# Mutational analysis of a nanobody against a bacterial metal-binding protein

The target is a bacterial metal-binding protein.

Target sequence: MHTCSHAVVGCMDFRIQKTVENLLEHLNIHQGTYDRVTCAGGAANVDQLKTHLGLSKKLHDSHTAVLSVHEDCGAGAKKEDLLKAAETARSLGFDPKLFYIKLDGTWEEVKAD

Starting nanobody, numbered sequentially rather than by an antibody scheme: QVQLQESGGGLVQAGGSLRLSCAASGIIFSKVIVAWYRQTPGKQRERIAIILLGGTIDYVDSVKGRFTISRDDAKNTMYLQMNSLIPEDTAVYYCNLAYNTPSGSEHFWGRGTQVTVSS

Structure prediction before any mutation:
Amino acid sequence: MHTCSHAVVGCMDFRIQKTVENLLEHLNIHQGTYDRVTCAGGAANVDQLKTHLGLSKKLHDSHTAVLSVHEDCGAGAKKEDLLKAAETARSLGFDPKLFYIKLDGTWEEVKAD
Amino acid sequence: QVQLQESGGGLVQAGGSLRLSCAASGIIFSKVIVAWYRQTPGKQRERIAIILLGGTIDYVDSVKGRFTISRDDAKNTMYLQMNSLIPEDTAVYYCNLAYNTPSGSEHFWGRGTQVTVSS
């Protein structure tokens, strides 16, 4: 059985991929320790989120979900969608970490109460 | 304490050039995102040029081909080369550094330098 500690779910948008890599570095989440999922709308895409977090848990025993949406998302994802994404992740046994990704290469952590 | 020192602004005739500089201290310069903004009275500050971590550079359309952003990490300094200036470029120009932490980002701003382009 092969395992990883994290699942990382964000948008497919070409403008943010390096920023997400930098975020993971700042979180000390290294290559080889996470499943990576990109889809339209990122963590706001509830169907893709449920499917892939479920698989990451079942196949790899992941426990922490790094969930993001980004500024100016063509799929309409908004920062507030992260709160529902957090509920979904918790229902699947994950500890969610939530981030709003900006196009200037920065991010903001979103707190889910 | 992060300090930013801008220089190079002033009055220039249309068609002319200026080079703005922004020297930084109190921060690990190799880890910052660098950008130039400008603002005219009554309008929102506009980002006109940026160098992202990893080296990707982006410009707003109104300055593409005329302005060049650069950085010299050995001197902790960023630059804006402004060529083919037009009166519409008249503004206060601000340098900006962004530093990422796990929870978010901090932005540091220069005090601004006036650029005035006369016809």
């Amino acid at each position: 059985m092969h395992t990883c500690s994290h699942a990382v779910v964000g948008c497919m948008d070409f403008r943010i991929q390096k920023t997400v890599e930098n975020l993971l570095e700042h979180l000390n989440i290294h290559q080889g320790t996470y499943d990576r999922v990109t889809c339209a709308g990122g963590a706001a895409n509830v169907d893709q989120l449920k499917t892939h977090l479920g698989l990451s848990k079942k196949l790899h025993d992941s426990h922490t979900a790094v969930l993001s949406v980004h500024e100016d998302c063509g799929a309409g994802a908004k920062k507030e969608d992260l709160l529902k994404a957090a509920e979904t992740a918790r229902s699947l046994g994950f500890d969610p970490k939530l981030f709003y990704i900006k196009l200037d290469g920065t991010w903001e952590e979103v707190k889910a109460d | 304490q992060v300090q930013l020192q801008e220089s190079g602004g002033g009055l220039v005739q249309a068609g002319g050039s200026l080079r703005l500089s922004c020297a930084a201290s109190g921060i690990i310069f190799s880890k910052v995102i660098v950008a130039w903004y400008r603002q005219t009275p009554g309008k929102q500050r506009e980002r006109i040029a940026i160098i992202l971590l990893g080296g990707t550079i982006d410009y707003v359309d109104s300055v593409k081909g005329r302005f060049t952003i650069s950085r010299d990490d050995a001197k902790n300094t960023m630059y804006l080369q402004m060529n083919s200036l037009i009166p519409e470029d008249t503004a206060v120009y601000y340098c900006n550094l962004a530093y990422n932490t796990p929870s978010g980002s901090e932005h540091f701003w220069g005090r601004g330098t006036q650029v005035t382009v006369s016809s």

All structures and mutational effects described here are computed, not measured.

## 1. S105R

With S105R in place, the binder is predicted to fall far short of the starting design. Binder S105, in CDR3, rests against target T106, whereas the arginine variant cannot be placed reliably on the target. A long, charged side chain probably does not fit the space that serine occupies.

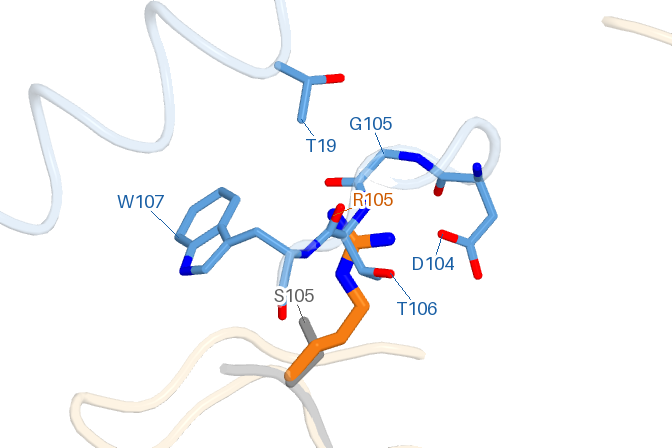
S105R laid onto the earlier pose near target T19 and D104 to W107, with the old side chain gray, the new one orange and target residues blue. Throughout, dashed lines are the polar contacts of just the one model drawn; the text goes by what most predictions agree on, which may be fewer bonds.

## 2. N100I

The N100I variant is predicted to bind far less tightly than the starting design. In CDR3, N100 lies against target H26, T106 and W107, hydrogen bonding to H26 through its backbone and to the target G105 backbone through its side chain. Isoleucine cannot make the latter bond, which may explain why no dependable binding mode emerges.

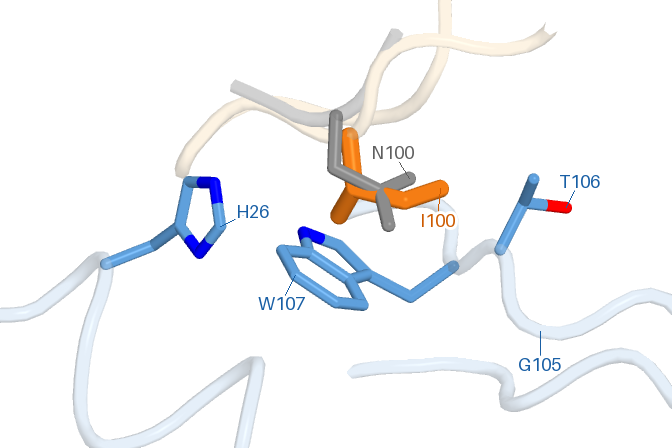
N100I overlaid on the earlier pose, beside target H26, G105, T106 and W107.

## 3. S105V

S105V sharply lowers predicted affinity. The original serine touches target T106, but valine leaves the binder's placement uncertain. Valine is only modestly larger, suggesting little room for a branched side chain.

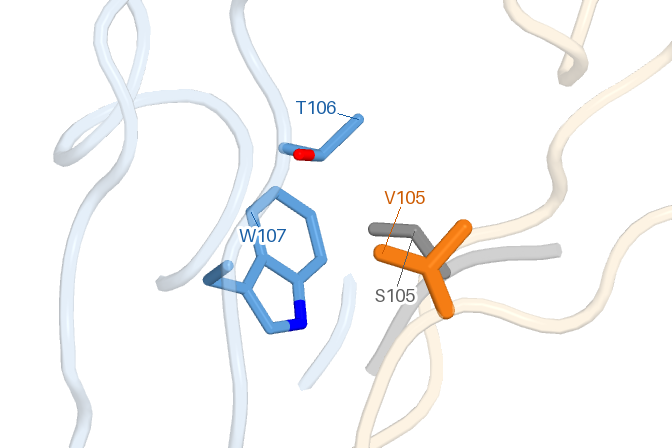
S105V beside target T106 and W107.

## 4. L52R and S105T

With L52R and S105T in place, the binder is expected to perform far worse than the starting design. L52 in CDR2 originally contacts target D104, and binder S105 contacts target T106. The double mutant yields no reliable complex, so this variant alone cannot apportion the loss.

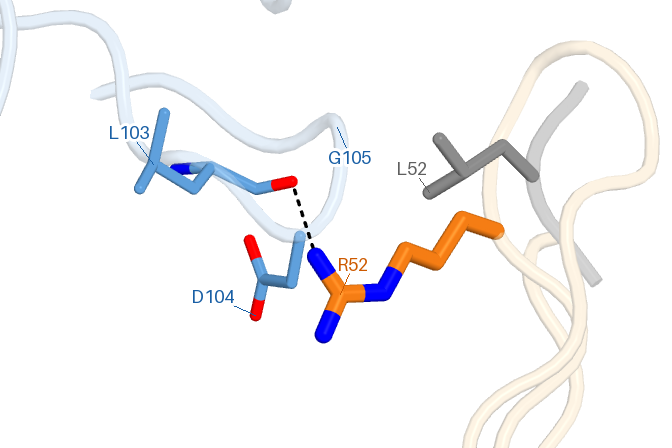
L52R beside target L103, D104 and G105.

## 5. T101Y

The T101Y variant is predicted to bind more tightly than the starting design and becomes the best design so far. This CDR3 position hydrogen bonds to target W107 through its backbone both before and after the mutation. The contacts therefore do not explain the gain.

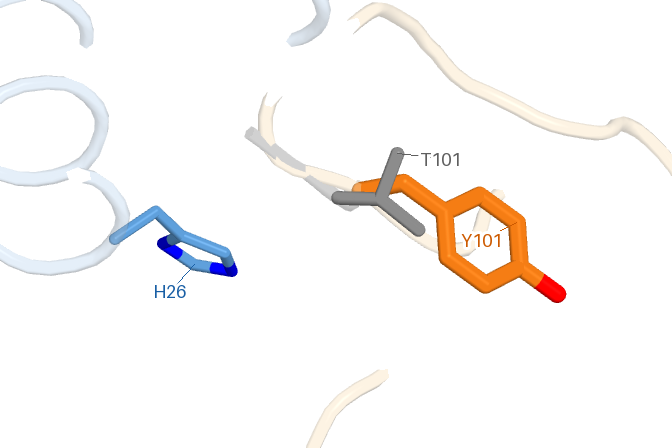
T101Y near target H26.

## 6. S105N

S105N greatly lowers computed affinity relative to the T101Y design. Serine's contact with target T106 gives way to an unresolved binding mode. Asparagine is polar like serine, so its extra bulk is the likelier problem.

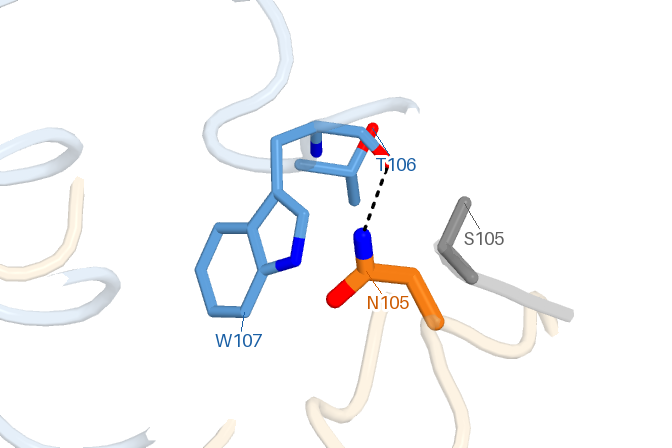
S105N with target T106 and W107.

## 7. N100S and S105N

With N100S and S105N in place, the binder is predicted to trail the best design so far by a wide margin, and its position becomes uncertain. Serine may be too short to reproduce the bond from N100 to the target G105 backbone. However, S105N, beside target T106, is already disruptive alone, so the effect of N100S is unknown.

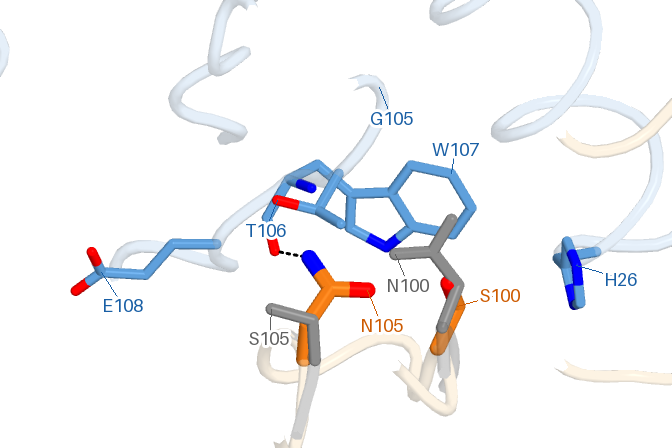
N100S and S105N among target H26 and G105 to E108.

## 8. N100S and P102D

The variant carrying N100S and P102D is expected to bind much less tightly than the best design so far. Beforehand, N100 bonds to the target G105 backbone, and the backbone of P102, also in CDR3, bonds to target W107. Afterward, no trustworthy complex is obtained. Losing the amide, adding a charge near hydrophobic target residues, or both could be responsible.

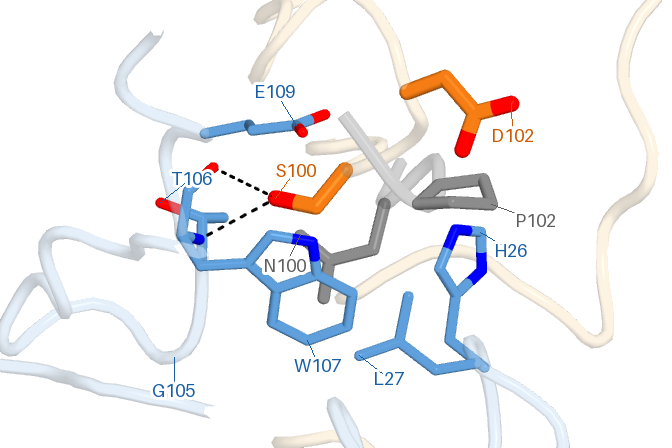
N100S and P102D near target H26, L27, G105 to W107 and E109.

## 9. L53Y

L53Y raises predicted affinity and is carried forward with T101Y. Leucine at this CDR2 position only grazes target K18 and N22, whereas tyrosine settles against N22. The larger aromatic side chain appears to close a gap to the target helix.

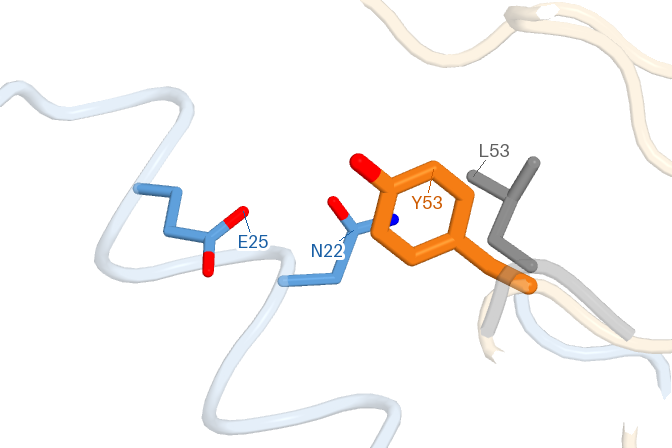
L53Y beside target N22 and E25.

## 10. L52F and G104S

With L52F and G104S in place, the binder is predicted to perform far below the best design so far. F52 keeps leucine's contact with target D104 and adds target G105. In CDR3, binder G104 lightly brushes target W107 and E108, while serine brushes only W107.

Elsewhere, binder R47 gains a hydrogen bond to the target L103 backbone, the binder Y53 backbone bonds to target N22, and binder S103 packs against target E109. These added contacts do not account for the loss, and neither mutation is isolated.

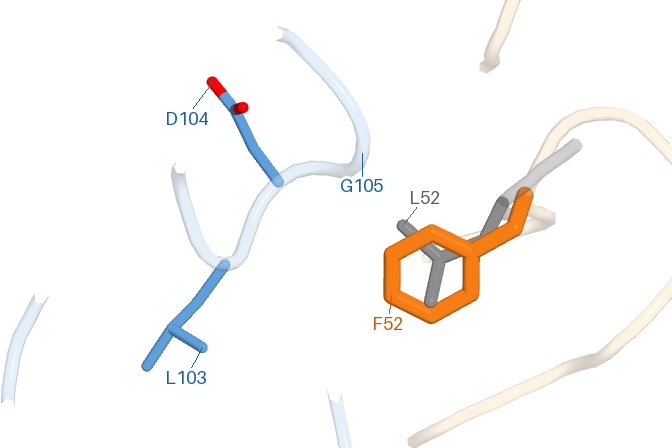
L52F with target L103, D104 and G105.

## 11. S105A

The S105A variant is predicted to bind about as tightly as the best design so far, which stays unchanged. Alanine preserves the packing against target T106 and adds a backbone-to-backbone hydrogen bond with target W107. Small size, rather than the serine hydroxyl, appears to be what matters here.

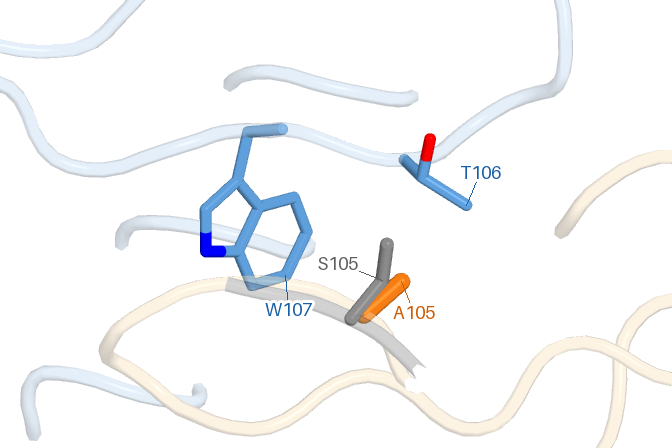
S105A beside target T106 and W107.

## 12. N100V

N100V steeply lowers modelled affinity. Asparagine fits against target H26, T106 and W107 while bonding to the target G105 backbone, but valine gives no credible bound arrangement. As with isoleucine, a branched hydrocarbon seems unable to replace the amide.

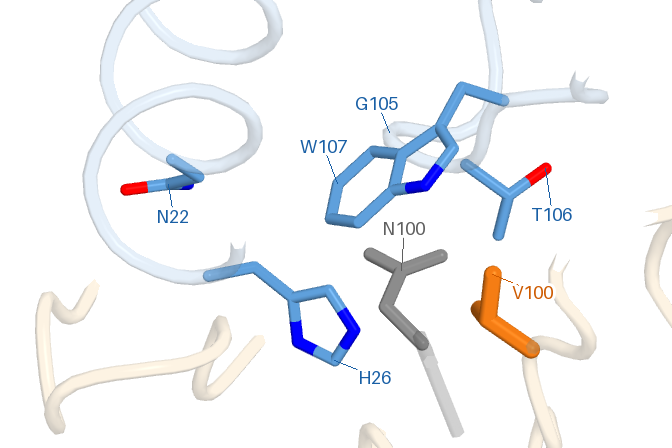
N100V among target N22, H26 and G105 to W107.

## 13. L52R

With L52R alone in place, the binder is predicted to underperform the best design so far. Arginine retains the contact with target D104 and adds a hydrogen bond to the target L103 backbone, but forms no salt bridge. The cost of partly burying its charge may outweigh that bond. The milder loss than in variant 4 suggests that S105T contributed there, although the backgrounds differ.

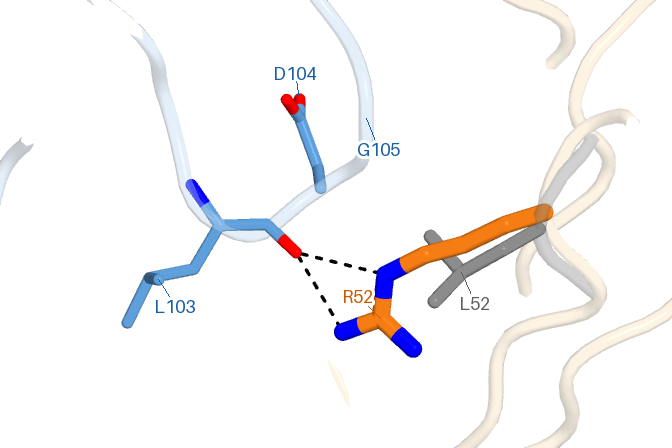
L52R near target L103, D104 and G105.

## 14. P102I and S105A

The variant carrying P102I and S105A is predicted to bind more tightly than the best design so far, and both mutations are kept. I102 retains proline's backbone hydrogen bond to target W107 and newly nestles against target H26, L27 and F99. Like serine, binder A105 rests on target T106. Binder Y53 also gains packing against target K18 and a hydrogen bond to target E25.

Because S105A alone is about neutral on the same background, P102I probably drives the gain by covering a largely hydrophobic patch.

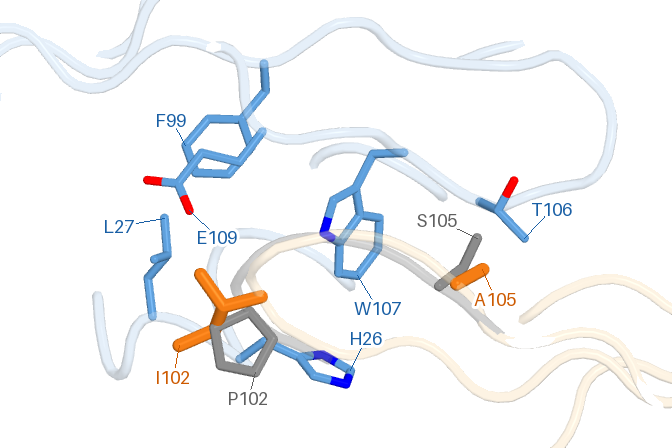
P102I and S105A with target H26, L27, F99, T106, W107 and E109.

## 15. N100D

N100D drastically lowers predicted affinity. In the best design so far, the N100 side chain hydrogen bonds to target N22 as well as the target G105 backbone. With aspartate, the complex cannot be modelled confidently. Aspartate has nearly the same shape but is charged and lacks the amide NH2, pointing to a need for a neutral hydrogen bond donor.

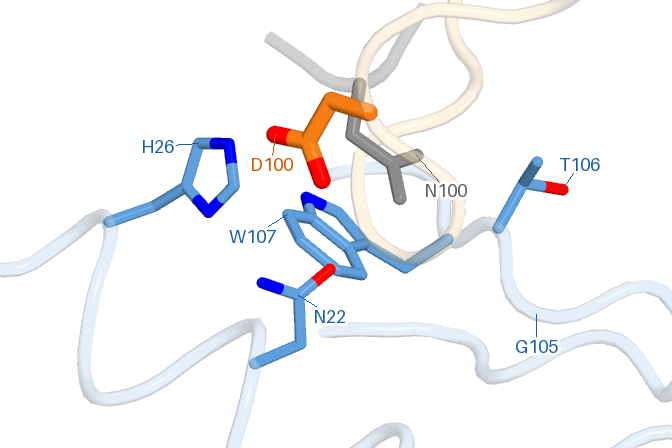
N100D superposed on the earlier pose, near target N22, H26 and G105 to W107.

## 16. L52I and G104P

With L52I and G104P in place, the binder is expected to fall far behind the best design so far. Binder L52 ordinarily meets target D104, and binder G104 skims target W107 and E108, but the variant has no well-defined placement. Proline may distort CDR3, or isoleucine's branching may fit poorly; these effects cannot be separated.

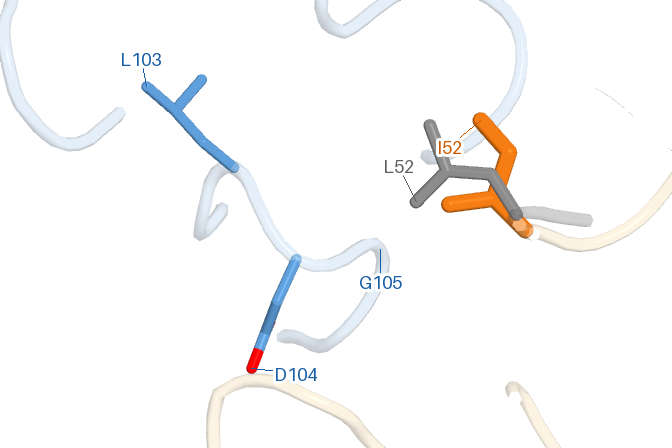
L52I laid onto the earlier pose, beside target L103, D104 and G105.

## 17. G54D and Y101M

The variant carrying G54D and Y101M is predicted to bind less tightly than the best design so far. In CDR2, G54 scarcely reaches target K18, whereas aspartate packs against it and forms a salt bridge. M101 keeps the backbone bond to target W107. Binder Y53 trades its hydrogen bond to target E25 for one to the target K18 backbone. That exchange or removal of the Y101 ring may outweigh the salt bridge, but neither mutation is tested alone.

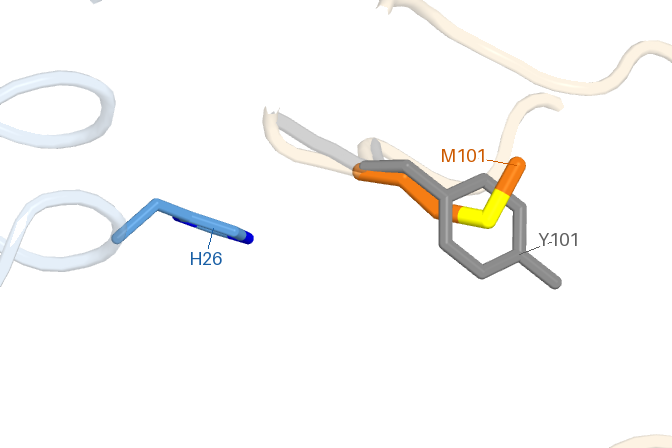
Y101M near target H26.

## Final design and target preferences

The best design overall is variant 14, which carries L53Y, T101Y, P102I and S105A. Its interface is modelled confidently, and it is predicted to bind far better than the starting nanobody.

Final sequence: QVQLQESGGGLVQAGGSLRLSCAASGIIFSKVIVAWYRQTPGKQRERIAIILYGGTIDYVDSVKGRFTISRDDAKNTMYLQMNSLIPEDTAVYYCNLAYNYISGAEHFWGRGTQVTVSS

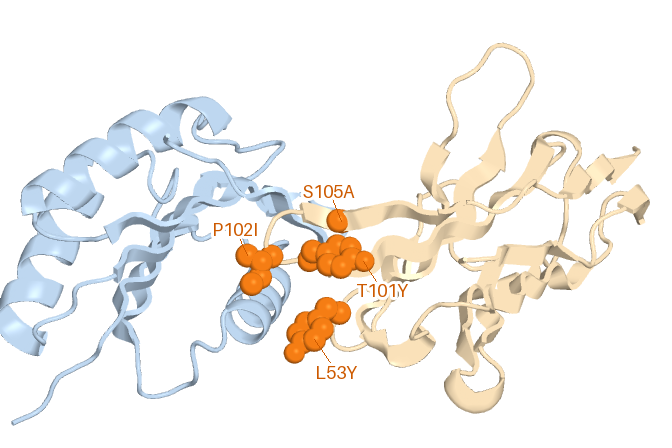
The final complex, with the target pale blue, the binder pale orange and side chains that differ from the start as orange spheres.

The predictions favor a CDR3 that follows the target strand from G105 to E109, with backbone hydrogen bonds from binder positions 101 and 102 to target W107 and from binder S103 to target E109. Within this loop, they favor asparagine at 100, tyrosine at 101, a hydrophobic isoleucine at 102 against target H26, L27 and F99, and a small alanine or serine at 105.

In CDR2, they favor tyrosine at 53 against target K18, N22 and E25, and leucine at 52, which joins binder R47 and I50 around target D104. Binder I33 in CDR1 contacts the neighboring target G105.

The predictions argue against replacing binder N100, enlarging position 105 or placing arginine at 52. Other changes at binder L52 and G104 also look unfavorable, although they are tested only in pairs. An added hydrogen bond or salt bridge does not by itself ensure better predicted binding.